# Edits to a minibinder against PqqD

The target is coenzyme PQQ synthesis protein D (PqqD) from Actinomycetes.

Target sequence: MRVQRVPADDLLVRDGETALLVDGMAVRLSELSAAIYDLTEEMVEVERLARELEAHFGAPEGSTSMDATGHAVTELLRHGVLRSDP

Starting binder sequence: MSEREVDEIARIARRVLGDEVSYTPADPALPWDGGPGILAVPVAALRRLPAPVRRLFARLFRRRR

The predicted pose of the binder on its target:
Amino acid sequence: MRVQRVPADDLLVRDGETALLVDGMAVRLSELSAAIYDLTEEMVEVERLARELEAHFGAPEGSTSMDATGHAVTELLRHGVLRSDP
Amino acid sequence: MSEREVDEIARIARRVLGDEVSYTPADPALPWDGGPGILAVPVAALRRLPAPVRRLFARLFRRRR
């Protein structure tokens, strides 16, 4: 499975906060969601994204990096922040 | 801004806008600092929202200098 961020009409990253204007929505992202957005400028395999997130945040407690990444990707797809390849 | 403050703002926005708000709260039980939090509101609806919600987004977008 591969995912890519939906391009934003405007993006602000300031002091650990990320805000977007995308598809008529004003969007505030958490630190994890912002990291995923940053790492998905191009289409990327979810497995690679999991390795990059683990490198950035360390191993997740109580779960695998792949499971934690999969959950986060699912949420961001649901909100229209990411899109997937068919 | 803390995720608790975002959660409070999201509750206010949902009271006014219902399903027009997209919200996944940070959950302390999730790894990587509470997981994939997101709060999204329609830009066109911002003028209808109470001041705390408008201030969140105005603050985030005012710092273009």
């Amino acid at each position: 499975m591969r995912v890519q961020r939906v391009p934003a009409d405007d993006l602000l990253v300031r002091d650990g906060e990320t805000a977007l204007l995308v598809d008529g929505m004003a969007v505030r992202l958490s630190e994890l969601s912002a990291a995923i957005y940053d790492l998905t400028e191009e289409m990327v395999e979810v497995e690679r994204l999991a390795r990059e997130l683990e490198a950035h945040f360390g191993a997740p407690e109580g779960s695998t990096s792949m499971d934690a990444t999969g959950h986060a990707v699912t949420e961001l797809l649901r909100h229209g922040v990411l899109r997937s390849d068919p | 801004m803390s995720e608790r403050e975002v959660d409070e703002i999201a509750r206010i926005a949902r009271r006014v806008l219902g399903d027009e708000v997209s919200y996944t709260p940070a959950d302390p039980a999730l790894p990587w600092d509470g997981g994939p939090g997101i709060l999204a509101v329609p830009v066109a609806a911002l003028r209808r929202l109470p001041a705390p919600v408008r201030r969140l987004f105005a603050r985030l977008f005012r710092r273009r200098r």

All structures and outcomes here are computed rather than measured, and real binding may differ.

## Mutant 1: Ser22Pro

With serine 22 changed to proline, the binder is predicted to bind better. The loop serine only grazes target Met25 and His79, whereas proline packs against Met25. Its nonpolar ring suits methionine and may also stiffen the loop. This mutant becomes the baseline.

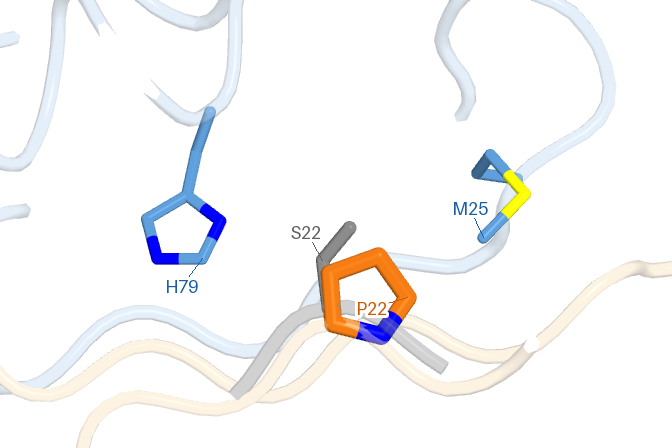
Ser22Pro near target Met25 and His79, with the old side chain gray, the new one orange and target residues blue. Throughout, dashed lines are the polar contacts of just the one model drawn; the discussion ignores those that don't recur across predictions.

## Mutant 2: Pro36His

Changing proline 36 to histidine in the binder weakens predicted binding. The loop proline rests on target Leu32, His71, Ala72 and Glu75, and histidine keeps only the last two. A larger, polar ring probably fits this site less well. The baseline stays.

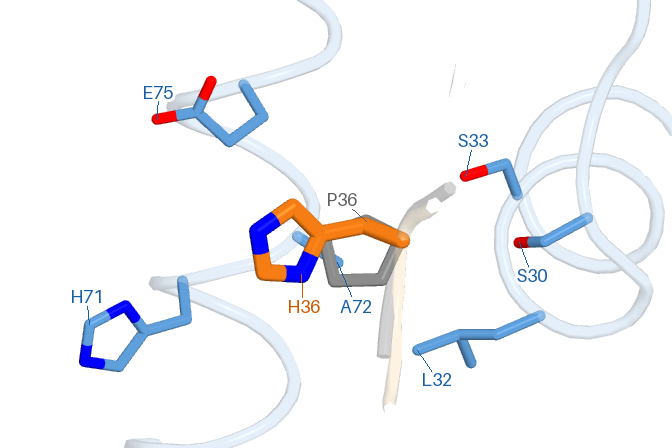
Pro36His with target Leu32, His71, Ala72 and Glu75.

## Mutant 3: Trp32Met

The tryptophan 32 to methionine edit is predicted to be about neutral. Both side chains reach from a binder loop to target Leu32, Leu53, Phe57, Ser65 and Ala68. Methionine gives up contact with target Pro60 and a hydrogen bond to the target's Gly58 backbone, but seems to fill this largely hydrophobic pocket adequately. Trp32 is retained.

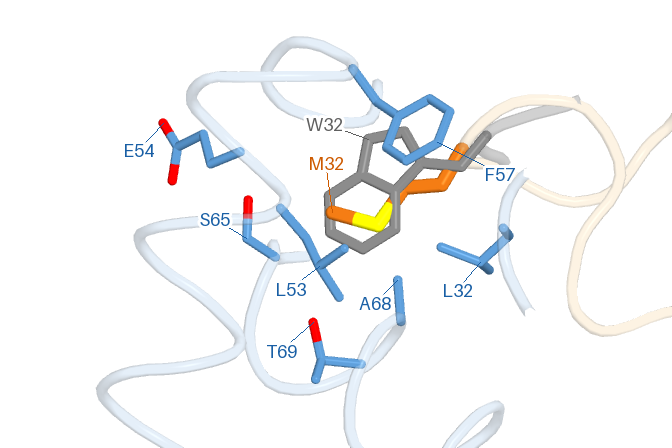
Trp32Met with target Leu32, Leu53, Phe57 and Ala68.

## Mutant 4: Gly35Arg

The binder bearing glycine 35 to arginine is expected to hold the target less well than the baseline. Glycine's backbone hydrogen-bonds to target Ser30, while arginine merely brushes Ser30 and Leu32. Binder Pro36 gains backbone hydrogen bonds but loses target His71, suggesting that the loop rearranges without glycine's flexibility. The edit is dropped.

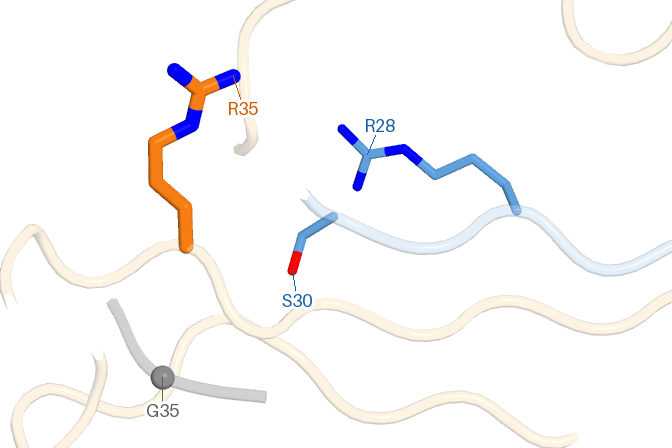
Gly35Arg near target Arg28 and Ser30, with the old binder laid onto the new pose.

## Mutant 5: Pro36Ile

As for proline 36 to isoleucine, the binder ends up with weaker predicted binding. Isoleucine keeps target Leu32, Ala72 and Glu75 and adds Ser33 and Leu76, but loses His71. Broader packing apparently cannot replace proline's shape or its restraint of the backbone. The baseline is unchanged.

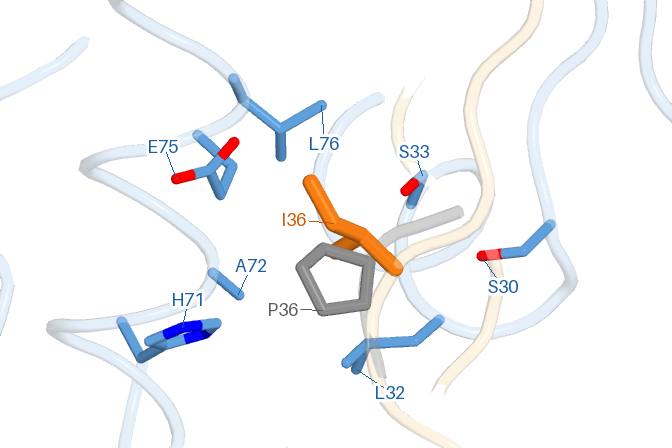
Pro36Ile with target Leu32, Ser33, His71 and Leu76.

## Mutant 6: Leu39Asn

Changing leucine 39 to asparagine greatly weakens predicted binding. Leucine lies in the binder's strand, pairing backbone to backbone with target Arg28. The mutant has no reliable modelled pose, so contacts cannot show the cause, though asparagine generally favors strands less than leucine. Leu39 stays.

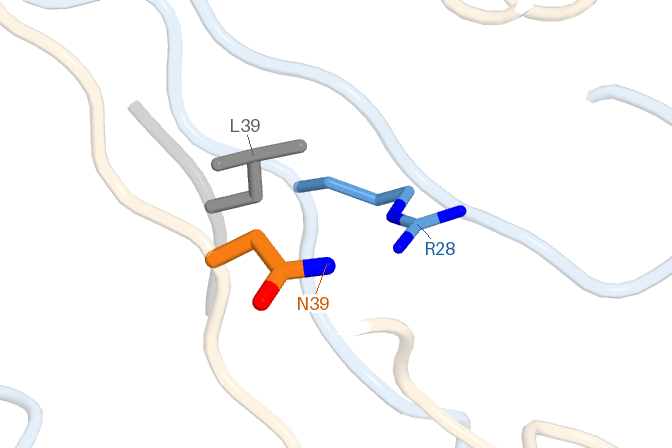
Leu39Asn beside target Arg28.

## Mutant 7: Leu60Ile

The leucine 60 to isoleucine edit makes little difference to predicted binding. From the binder's third helix, both residues touch target Glu17 and Ala19, and isoleucine also reaches Leu12. These similar hydrophobic side chains appear interchangeable here, and the baseline stands.

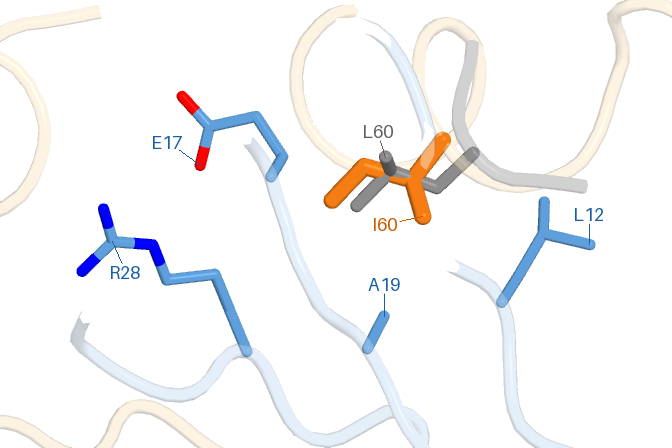
Leu60Ile with target Leu12, Glu17 and Ala19.

## Mutant 8: Pro36Leu

The binder bearing proline 36 to leucine is predicted to bind worse than the baseline. Leucine forms backbone hydrogen bonds with target Ser30 and Ser33 but loses packing on Leu32 and His71. Histidine and isoleucine also lose His71, which points to a fit particular to proline. Pro36 is kept.

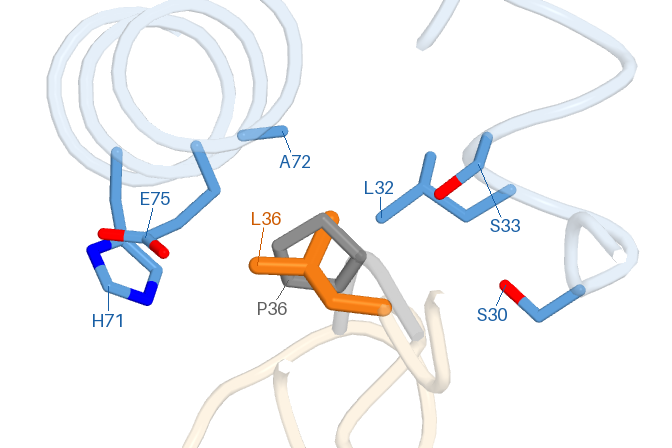
Pro36Leu with target Ser30, Leu32, Ser33 and His71.

## Mutant 9: Tyr23Ser

With tyrosine 23 changed to serine, predicted binding ends up far worse. This loop tyrosine makes only glancing contact with target His79, and the mutant cannot be placed with confidence. So slight a contact does not explain the loss. The edit is discarded.

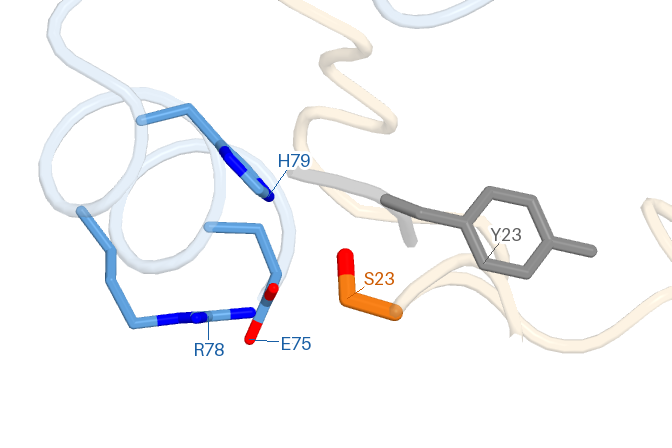
Tyr23Ser near target Glu75, Arg78 and His79, with the mutant laid onto the earlier pose.

## Mutant 10: Val43Met

Changing valine 43 to methionine leaves predicted binding much as it is. At the start of the binder's second helix, both residues pack on target Gly24, Met25 and Ala26 and share a backbone hydrogen bond with Gly24. Methionine also reaches target Leu21, with no evident benefit. Val43 remains.

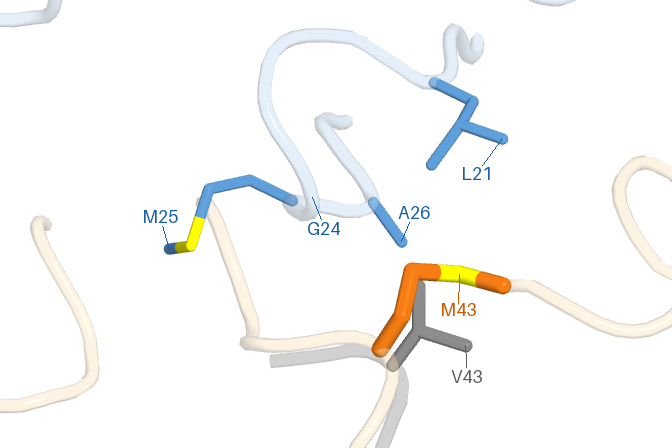
Val43Met with target Leu21, Gly24, Met25 and Ala26.

## Mutant 11: Glu3Tyr

The glutamate 3 to tyrosine edit severely hurts predicted binding. Glutamate, in the first helix, forms a salt bridge with target Arg28, whereas uncharged tyrosine finds no lasting contact. Binder Val6 also loses Arg28, and binder Met1 its hydrogen bond to target Glu17. The charge pair probably anchors this helix, and Glu3 is retained.

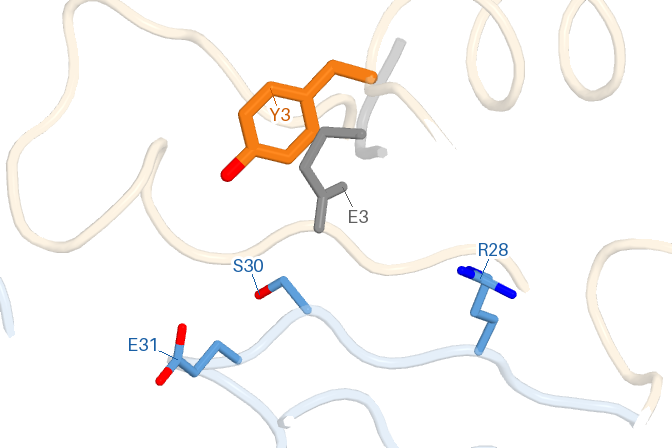
Glu3Tyr near target Arg28, Ser30 and Glu31.

## Mutant 12: Arg62Ser

The binder bearing arginine 62 to serine is expected to bind about as well as the baseline. Arginine, in the third helix, hydrogen-bonds through its backbone to target Arg14, while serine makes no persistent contact. That bond seems dispensable, but the edit is not adopted.

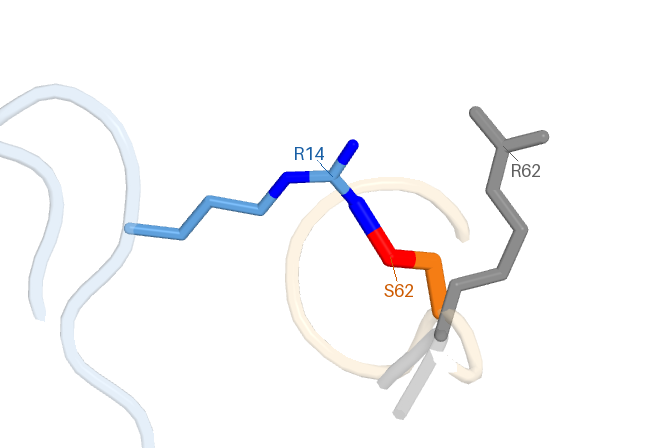
Arg62Ser beside target Arg14.

## Mutant 13: Tyr23Asn

As for tyrosine 23 to asparagine, the binder ends up with much weaker predicted binding. Tyrosine only skims target His79, yet this mutant, like the serine one, lacks a dependable pose. The aromatic ring may support the binder's own fold in a way small polar residues cannot. Tyr23 stays.

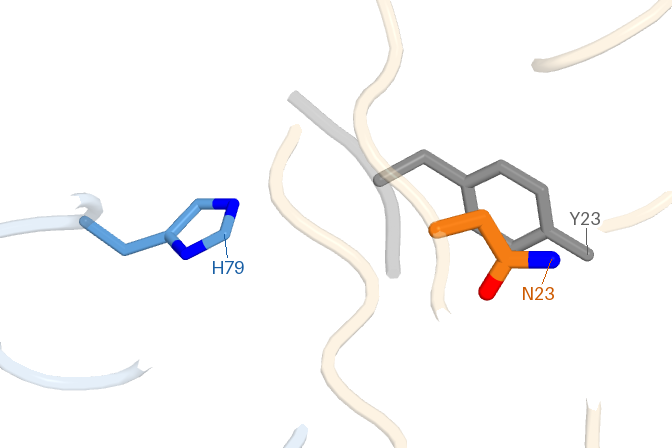
Tyr23Asn beside target His79.

## Mutant 14: Ala40Ser

Changing alanine 40 to serine strengthens predicted binding. This strand position trades packing on target Met25 and Val27 for a hydrogen bond to His79, a natural partner for a hydroxyl. Binder Pro22 now packs on His79, and the binder's Tyr23 backbone bonds to target Arg78. These gains appear to outweigh losses elsewhere, including binder Ile38's contact with Val27. This mutant becomes the baseline.

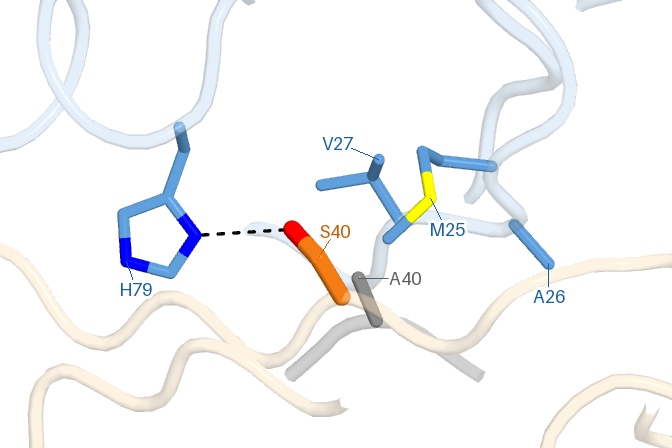
Ala40Ser with target Met25, Ala26, Val27 and His79.

## Mutant 15: Ile38His

The isoleucine 38 to histidine edit greatly hurts predicted binding. Isoleucine packs from the strand onto target Glu75, Leu76 and His79, and histidine swaps Glu75 for Leu29. So modest a shift hardly explains the loss, but a polar ring may sit poorly between leucines. Ile38 is kept.

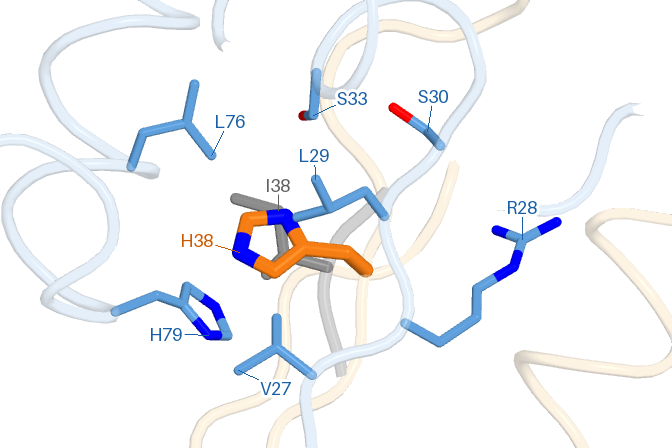
Ile38His with target Leu29, Leu76 and His79.

## Mutant 16: Pro42Asp

The binder bearing proline 42 to aspartate is predicted to bind far worse than the baseline. Proline ends the strand and rests on target Met25, while the mutant yields no trustworthy pose. A charge beside methionine, or the loss of proline's rigidity, could be responsible. The edit is dropped.

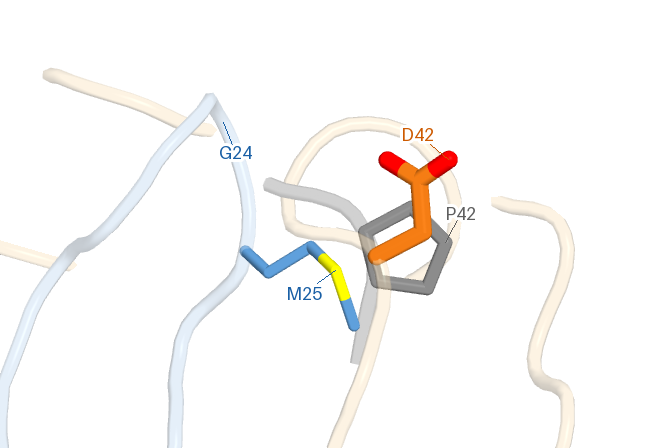
Pro42Asp near target Gly24 and Met25.

## Overall best design

Mutant 14 carries serine 22 to proline and alanine 40 to serine. It has a confidently modelled interface and is predicted to bind far better than the starting binder.

Final sequence: MSEREVDEIARIARRVLGDEVPYTPADPALPWDGGPGILSVPVAALRRLPAPVRRLFARLFRRRR

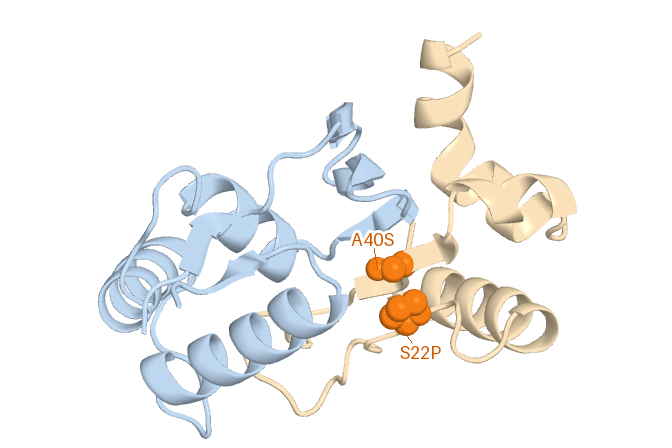
The whole final complex, with the target pale blue, the binder pale orange and the changed side chains as orange spheres.

## What the target wants from a binder

The predictions favor a binder whose Leu39, Val41 and Val43 pair through their backbones with target Arg28, Ala26 and Gly24. Around this pairing, they favor hydrophobic residues at binder positions 38 and 39, prolines at 22 and 42 against target Met25, and a small hydroxyl side chain at 40 for target His79. Binder Thr24, never edited, adds hydrogen bonds to target Glu75, Arg78 and His79.

Elsewhere, they favor an acidic binder residue 3 facing target Arg28, tyrosine at 23, and glycine and proline at 35 and 36. Binder position 32 accepts tryptophan or methionine in the pocket lined by target Leu32, Leu53 and Phe57, and positions 43, 60 and 62 tolerate the edits tried.

The predictions argue against polar replacements at binder positions 38, 39 and 42, small polar residues at 23, larger side chains at 35 and 36, and loss of the charge at 3.